Biochemist: The target is a bacterial DUF1997 domain-containing protein: MPPTESVEFEMDKVDWKKDLASHFENVRVIELCQAETVAQFDQFCEFIAEPAFEALTDELGQYRIRSEHVKHKGRSIRFSVCFPGLKDEQFHYRISLPKNAVELRLKLQIKARRTPKAEYQTTDEDFMPGLFPFKVLRMDKDEVVADVVRHFTTYCYAALTTPD

The starting antibody Fv, with heavy and light chains each numbered sequentially, is: VH: EVKLEESGGGLVQPGGSMKLSCATSGFDFDSVFMDWVRQSPEKGLEWVAEILDKSKGFATYYAESVKGRFTISRDDSKRRVYLQMNTLRAEDTGIYYCTGQRTSTNAFDYWGQGTLVTVSA VL: DVVMTQTPLSLPVSLGNQASISCRSSQSLLTSSGQISLHWYLQKPGQSPKLLIYKASNRASGVPDRFSGSGSGTDFTLKISRVEAEDLGVYFCSQDAQNPYTFGSGTKLEIK

A model of the two together, with the target as the first chain:
């Protein structure tokens, strides 16, 4: 036969345990995404950026321009140019992964100066700002080469034509 | 002739594991990105996973719904792609297609015939 | 996720007539390189999907010229100038501008 009617109260009194469990699950997922992003940055460095910088080093050497790159695993990679005839000029092209990143939204820092005593001109911008993070690992190394050359030649032109 | 043949599908209980395989021929496998795409009546076409080629370090991507549970891999010497599926759920049920992308299109140029995966108690 | 909205969901058409299928994305599909990350697939009954149009307007190999794609930004159209019986099936749009890749729900082209 029909059950006795009962009045249900709002049963929010145990939601704090669910809220806490949900919070810790969200933290775990975020940490997984961060770890994956660090690994993806290392792959970008090894398979895209380093080959690009090696190709640049080979080509610049034909013009008697010395260059090198330095990698800080999981954090950044920097390409640096030192002119033998203009040894006081330094140009640095640094790609970095922001702290706590959950996707490859990389930063680019350009540092350059004309003499060892001059202050560095520093610019900070997004690395490849029209490129979705999802596409970073799909880059051809020549796209990195082209971006370095663009920044390098822009700096060189400005340095040559800027009055003292 | 381009050919992609999936195998390894079937019936599995929730929480179970299954490994799909895709044998390929008739295209330049070494320069193609490989993906798994699934299809169900409830969700339609749903991208699952991608593995890039050797020049990109075989980098992998996963849909959020499968991350941590599925692993895509490839064996270029055998021209095969695999999908290891762990901790299967009812919502993983569907037809799984092995697909390939050419960099000239950035689209799924190549599709296999699909293999059915059913996750049911 | 980028949402891909197709209209209509079902499109009855007489053979020989034109058909037009719309796909709208929740975000722009234009990349920095000027390419459009929108593709069309046809799934014939009992078959897997096949690439039909890539990058909004380029026909895949072997696709008849009665198929054309157009659009930019967020609004895209697939047209079939003279529908033939072999064109029947479900048409899907997709995007690869952002992770995850997403597909429209499909448009079923069927005979009136």
């Amino acid at each position: 036969m029909p059950p006795t009617e009962s009045v249900e109260f709002e049963m929010d009194k145990v939601d704090w345990k669910k809220d806490l469990a949900s919070h810790f699950e969200n933290v775990r997922v975020i940490e997984l995404c961060q770890a994956e992003t660090v690994a993806q940055f290392d792959q970008f460095c090894e398979f895209i950026a380093e080959p690009a910088f090696e190709a640049l080093t080979d080509e610049l050497g034909q013009y008697r321009i010395r260059s090198e790159h330095v990698k800080h695993k999981g954090r950044s990679i920097r390409f640096s140019v030192c002119f033998p005839g203009l040894k006081d000029e330094q140009f640095h092209y640094r790609i970095s992964l922001p702290k706590n990143a959950v996707e490859l939204r990389l930063k680019l820092q350009i540092k350059a100066r004309r003499t060892p005593k001059a202050e560095y001109q520093t610019t900070d911008e997004d690395f490849m700002p029209g490129l979705f993070p999802f596409k970073v690992l799909r880059m051809d190394k020549d796209e990195v080469v082209a971006d370095v050359v663009r920044h390098f030649t822009t700096y060189c032109y400005a340095a040559l034509t800027t009055p003292d | 002739e381009v050919k992609l043949e999936e195998s390894g599908g079937g019936l599995v209980q929730p929480g179970g594991s299954m490994k799909l395989s895709c044998a390929t021929s008739g295209f330049d496998f070494d320069s193609v990105f490989m993906d798994w795409v699934r299809q169900s009546p409830e969700k339609g076409l749903e991208w699952v996973a991608e593995i890039l080629d050797k020049s990109k370090g075989f980098a992998t991507y996963y849909a959020e719904s499968v991350k941590g549970r599925f692993t895509i891999s490839r064996d270029d010497s055998k021209r095969r792609v695999y999908l290891q599926m762990n901790t299967l759920r009812a919502e993983d049920t569907g037809i799984y297609y092995c697909t390939g992308q050419r960099t000239s299109t950035n689209a799924f140029d190549y599709w296999g015939q699909g293999t059915l995966v059913t996750v049911s108690a | 996720d980028v949402v891909m909205t197709q209209t209509p969901l079902s499109l009855p058409v007489s053979l020989g007539n034109q058909a037009s299928i719309s796909c709208r994305s929740s975000q722009s599909l234009l990349t920095s390189s000027g390419q459009i990350s929108l593709h069309w697939y046809l799934q014939k009954p009992g078959q897997s999907p096949k690439l039909l149009i890539y990058k909004a307007s380029n026909r895949a190999s072997g696709v008849p010229d009665r198929f054309s794609g157009s659009g930019s930004g967020t609004d895209f159209t697939l047209k079939i100038s003279r529908v033939e019986a072999e064109d029947l099936g479900v048409y899907f749009c997709s995007q690869d501008a952002q992770n995850p890749y997403t597909f429209g729900s499909g448009t079923k082209l069927e005979i009136k």

Structural biologist: Every structure and binding outcome here is computed rather than measured, a judgment drawn from how a prediction model rates the interface.

Biochemist: Take heavy A to I at position 59, in CDR-H2, where alanine rests against target L137. Is that variant worth pursuing for binding?

Structural biologist: No, it's predicted to bind worse, and the starting design remains the incumbent. No reliable pose emerges, but a branched side chain may be too bulky here.

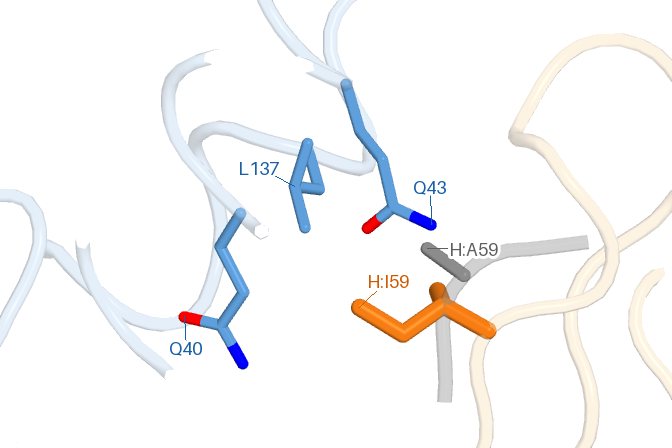
Heavy A to I at position 59 near target Q40, Q43 and L137, with the old side chain gray, the new one orange and target residues blue. Each close-up shows one of several predicted models, with close polar atoms joined by dashes; the description keeps to bonds found in a majority of the models.

Biochemist: Heavy K56, in the same loop, lies against target R138 and hydrogen-bonds to the backbone of target M139. Assume K to G at position 56. Is binding predicted to drop?

Structural biologist: Yes, steeply, so the incumbent stays. The complex can't be modelled confidently. Glycine presumably gives up both contacts and loosens the loop.

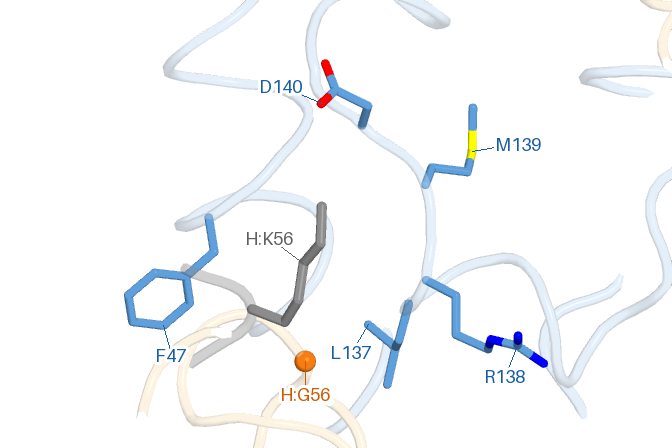
Heavy K to G at position 56, beside target L137, R138 and M139.

Biochemist: Heavy L52 contacts target L137 and R138, and heavy G57's backbone hydrogen-bonds to target Q43. Do L to D at position 52 and G to I at position 57 together weaken binding?

Structural biologist: Yes, the prediction is far weaker, with no dependable pose, and neither edit is kept. Aspartate may bury a charge against leucine, or isoleucine may crowd the loop; either could be responsible.

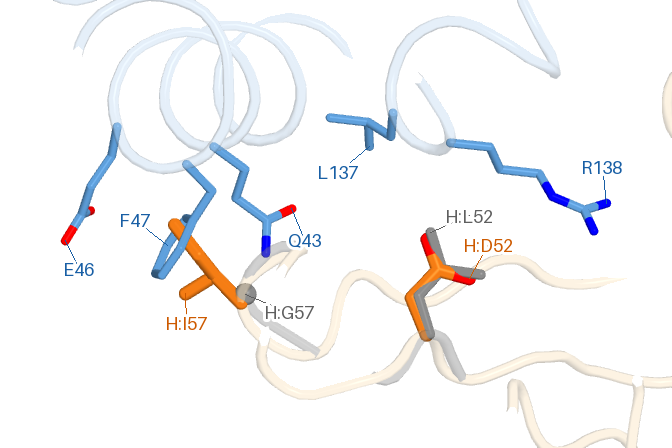
Heavy L to D at position 52 and G to I at position 57, overlaid on the earlier pose near target Q43, L137 and R138.

Biochemist: Light S32, in CDR-L1, touches target G130 and hydrogen-bonds to its backbone, while light P100, in CDR-L3, has no consistent contact. Is S to Y at position 32 with P to G at position 100 worth pursuing?

Structural biologist: Yes, it's predicted to bind far better and becomes the incumbent. Tyrosine lies against target M128, G130, L131, M139 and E143, hydrogen-bonding to the last. Glycine grazes target F134, which gains packing from heavy W47 and a backbone hydrogen bond from light N99. Some contacts go, including heavy K67's salt bridge to target E36. Wider nonpolar contact and a more adaptable CDR-L3 could each contribute.

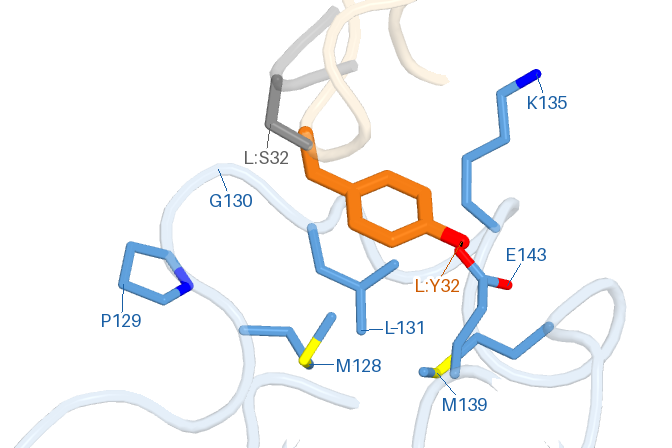
Light S to Y at position 32, among target M128, G130, L131, M139 and E143.

Biochemist: Assume heavy L to F at position 52, where leucine meets target L137 and R138. Is binding predicted to drop?

Structural biologist: No, it should stay about level, and the incumbent holds. Phenylalanine meets the same residues, suggesting either hydrophobic side chain serves. Heavy framework residues gain contact with target Q40, while light N99 loses target F134.

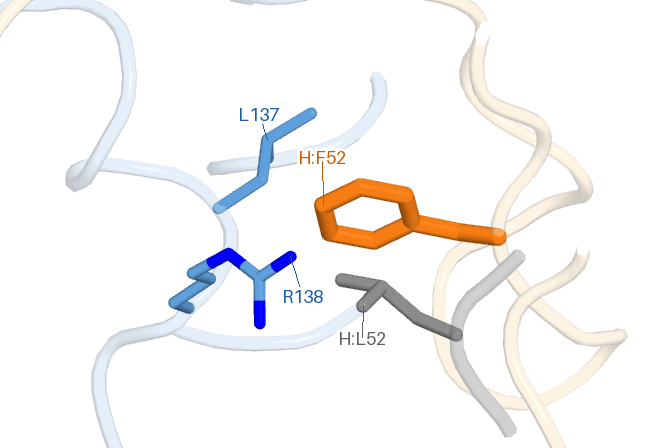
Heavy L to F at position 52, beside target L137 and R138.

Biochemist: Heavy G57 now just brushes target Q43 and F47. Light N99 sits against target F134 and hydrogen-bonds to its backbone. Does heavy G to E at position 57 with light N to G at position 99 weaken binding?

Structural biologist: Yes, greatly, according to the prediction, so both are dropped. The pose is uncertain. Position 57 may lack room for a side chain, or losing asparagine may release target F134.

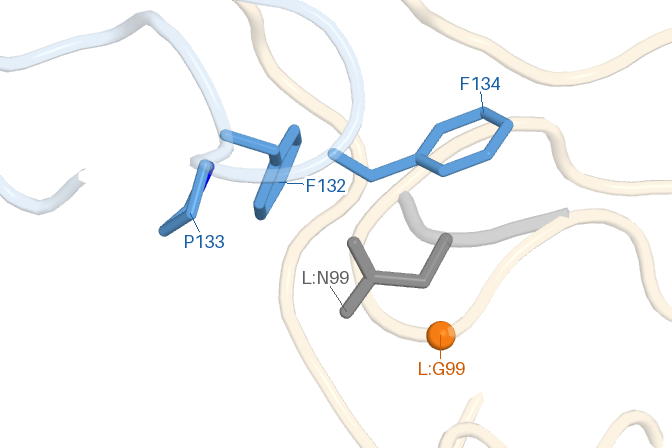
Light N to G at position 99, near target F132, P133 and F134.

Biochemist: Heavy R102, in CDR-H3, has no lasting target contact. Is R to T at position 102 worth pursuing?

Structural biologist: Not for binding, which is predicted to be essentially unchanged, so arginine stays. Threonine makes no regular contact either, which probably explains the indifference.

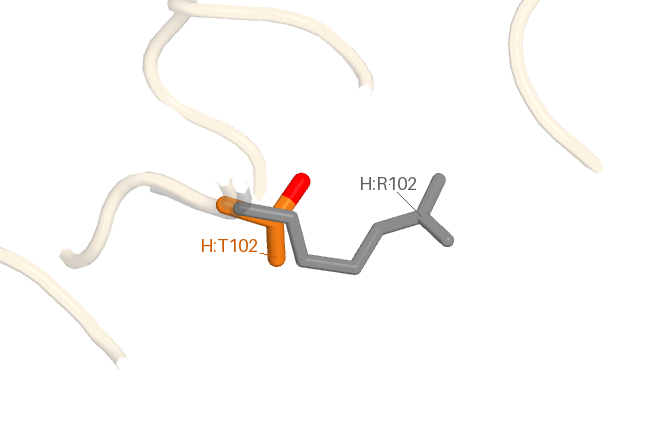
Heavy R to T at position 102, with no target residue close enough to draw.

Biochemist: Heavy K56 still hydrogen-bonds to target M139's backbone, and light N99 holds target F134 as before. Assume heavy K to I at position 56 and light N to W at position 99. Is binding predicted to drop?

Structural biologist: Yes, and the incumbent stands. Isoleucine settles against target L137, which heavy L52 loses, and tryptophan against target E103. Both original hydrogen bonds disappear, and the new packing apparently can't compensate, though I can't apportion the blame.

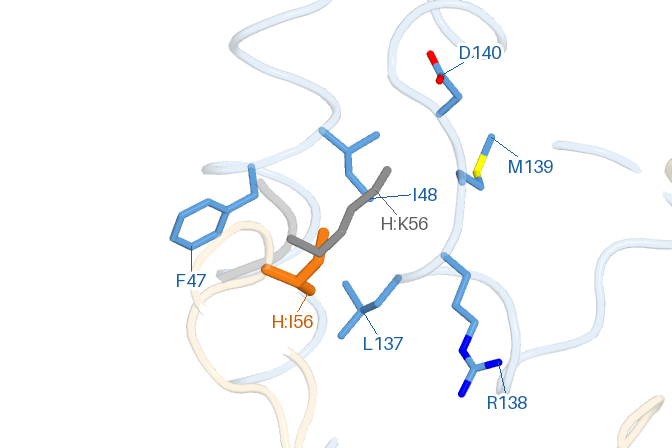
Heavy K to I at position 56, near target L137, R138 and M139.

Biochemist: In CDR-L1, light T31 has no stable contact and light S33 skims target E143. Does T to G at position 31 with S to K at position 33 make a weaker binder?

Structural biologist: No, a stronger one in the prediction, and it's the new incumbent. Glycine brushes target G130 and F132, and lysine only skims target E143. Heavy T60 and Y61 reach target Q40, and heavy E64 reaches target V29, while light Y32 loses its hydrogen bond to target E143. Loop flexibility or charge attraction might help, but such faint local contacts don't settle it.

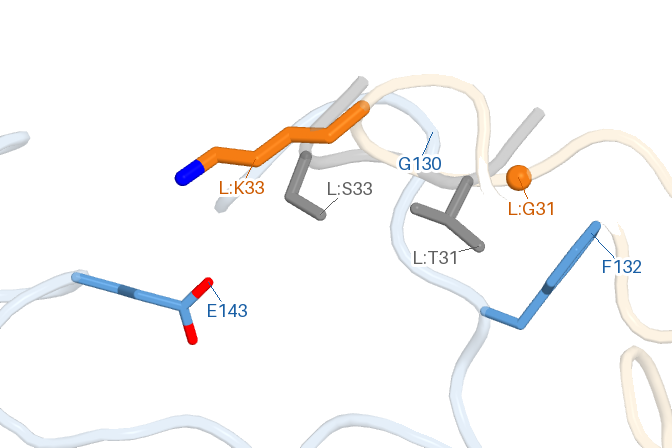
Light T to G at position 31 and S to K at position 33, near target G130, F132 and E143.

Biochemist: Light Q98, in CDR-L3, leans on target F132. Is Q to A at position 98 worth pursuing?

Structural biologist: Not for binding; the computed result is about the same, and glutamine stays. Alanine only grazes target F134, and light D96 loses a backbone hydrogen bond to target K135. The glutamine side chain seems dispensable.

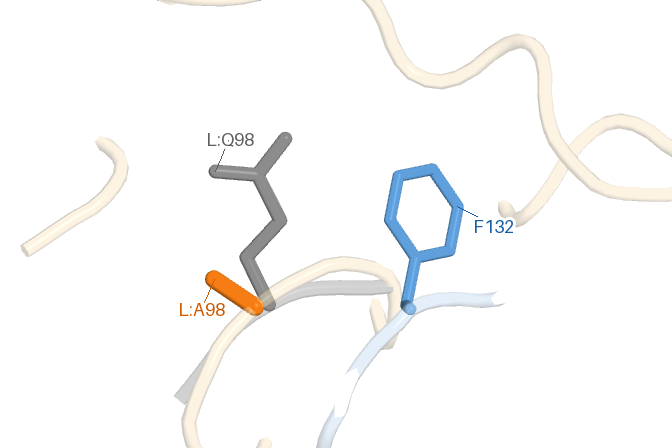
Light Q to A at position 98, beside target F132.

Biochemist: Light Y101, also in CDR-L3, contacts target F134 and hydrogen-bonds to target R138. Assume Y to R at position 101. Is binding predicted to drop?

Structural biologist: No, it's predicted to rise, making this the incumbent. Arginine keeps the packing on target F134 but puts positive charge near target R138, which alone wouldn't explain a gain. The benefit may be indirect: light S37 now hydrogen-bonds to target K135, light D96 meets target F134, and heavy K67 meets target L32.

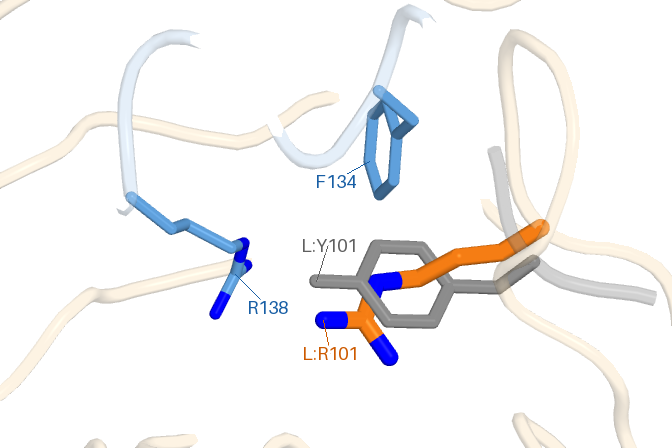
Light Y to R at position 101, beside target F134 and R138.

Biochemist: Heavy A59 now barely reaches target Q43 and L137. Light Y32 covers target M128 and L131, with a backbone-to-backbone hydrogen bond to target G130. Does heavy A to V at position 59 with light Y to L at position 32 weaken binding?

Structural biologist: Yes, it's modelled as weaker, and neither is adopted. Valine presses on target Q43 and L137, while heavy Y61 loses L137. Leucine keeps the backbone bond and touches target G130 and L131, but not M128. Crowding at position 59 would fit the isoleucine result, though this pair can't establish it.

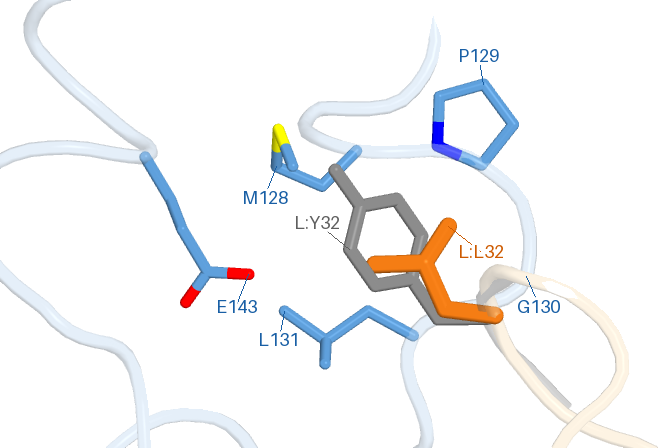
Light Y to L at position 32, near target M128, G130 and L131.

Biochemist: Heavy F33, in CDR-H1, lies against target R138. Is F to Y at position 33 worth pursuing?

Structural biologist: Not for binding, with little change predicted, so phenylalanine remains. Tyrosine keeps that contact, although heavy K56 loses its packing on target L137. The added hydroxyl appears to offer nothing.

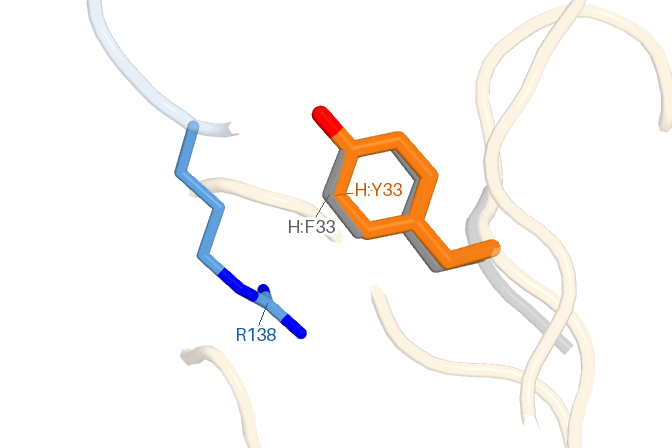
Heavy F to Y at position 33, beside target R138.

Biochemist: Light Q98 now hydrogen-bonds to target R105, touches target F132 and pairs backbones with target F134. Assume Q to Y at position 98. Is binding predicted to drop?

Structural biologist: No, it's expected to hold steady, and the incumbent is retained. Tyrosine keeps everything except the bond to target R105. As with alanine, side-chain identity seems to matter little here.

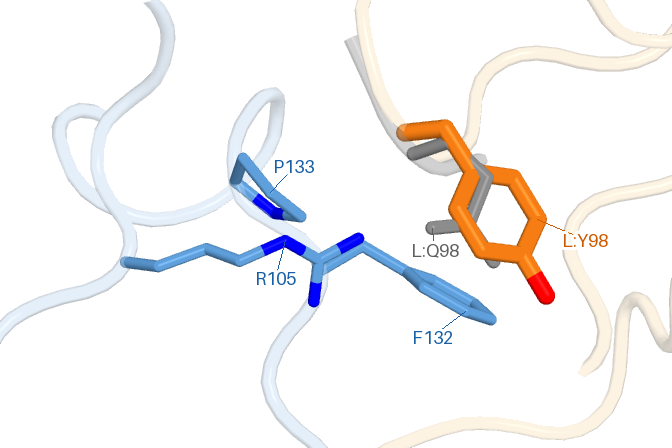
Light Q to Y at position 98, near target R105, F132 and P133.

Biochemist: Does light Y to V at position 32 weaken binding, given tyrosine's contacts with target M128, G130 and L131?

Structural biologist: No, predicted binding is about equal, and tyrosine stays. Valine touches target G130 and L131, without M128 or the backbone bond. Modest nonpolar contact may suffice, which also casts more suspicion on heavy V59 in the earlier pair.

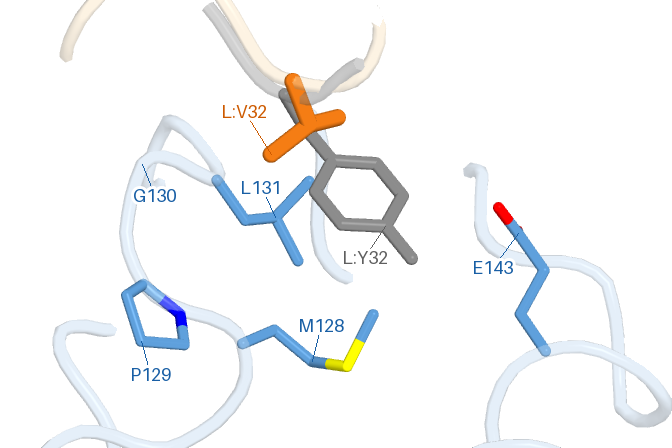
Light Y to V at position 32, near target M128, G130 and L131.

Biochemist: Heavy K54, in CDR-H2, just grazes target F47. Is K to S at position 54 worth pursuing?

Structural biologist: Not for binding; the prediction hardly moves, and lysine remains. Serine grazes the same residue, so this position is probably peripheral.

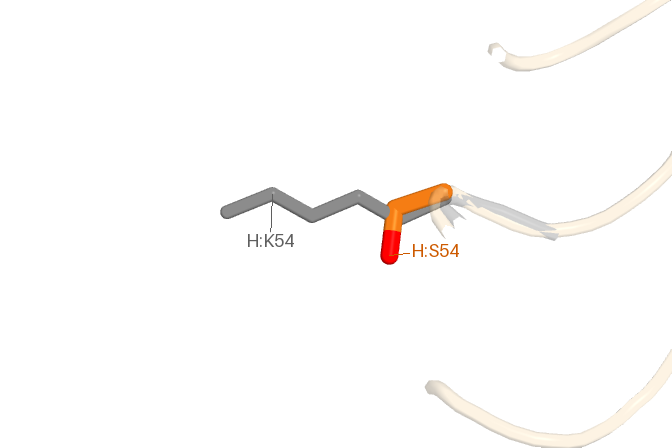
Heavy K to S at position 54, with no target residue near enough to show.

Biochemist: Assume light Y to F at position 32, where tyrosine covers target M128 and L131 and pairs backbones with G130. Is binding predicted to drop?

Structural biologist: No, it's predicted to stay about level, so the incumbent stands. Phenylalanine preserves all those contacts, suggesting the hydroxyl is unnecessary.

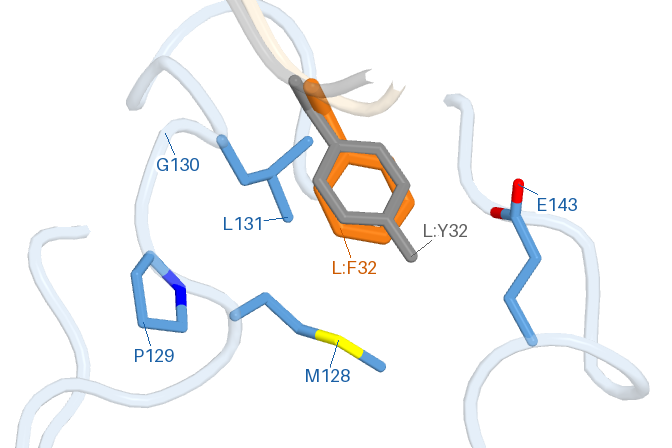
Light Y to F at position 32, near target M128, G130 and L131.

Biochemist: Which design is best overall?

Structural biologist: The incumbent, predicted to bind far better than the start, with a confidently modelled interface. It carries light T to G at position 31, S to Y at 32, S to K at 33, P to G at 100 and Y to R at 101: VH: EVKLEESGGGLVQPGGSMKLSCATSGFDFDSVFMDWVRQSPEKGLEWVAEILDKSKGFATYYAESVKGRFTISRDDSKRRVYLQMNTLRAEDTGIYYCTGQRTSTNAFDYWGQGTLVTVSA VL: DVVMTQTPLSLPVSLGNQASISCRSSQSLLGYKGQISLHWYLQKPGQSPKLLIYKASNRASGVPDRFSGSGSGTDFTLKISRVEAEDLGVYFCSQDAQNGRTFGSGTKLEIK

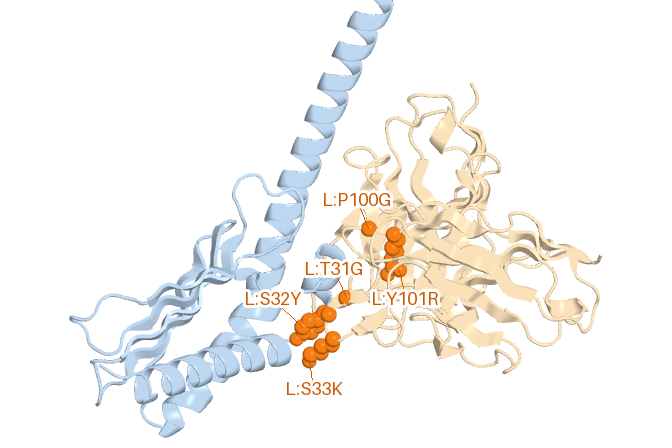
The final complex, with the target pale blue, the binder pale orange and side chains that differ from the start as orange spheres.

Biochemist: What does this target want from a binder?

Structural biologist: The predictions favor a grip along target M128 to M139. Light position 32 suits Y, F or V against target L131. Target F134 is surrounded by heavy W47 and Y61 and light D96 and R101, with acidic D96 also pairing with target K135. Target R138 meets an aromatic ring at heavy 33, a salt bridge from heavy E50, and hydrogen bonds from heavy Q101 and N106. The heavy framework adds contacts along the target helix from V29 to Q40.

They also favor lysine at heavy 56 for bonding to the target backbone, L or F at heavy 52, and alanine at heavy 59. Light G31, K33 and G100 are supported only as parts of paired edits, while heavy 54 and 102 and light 98 look tolerant. Avoid removing heavy K56 or putting a branched side chain at heavy 59. Be wary of aspartate at heavy 52 and of replacing heavy G57 or light N99, although those edits fare worse only in combinations.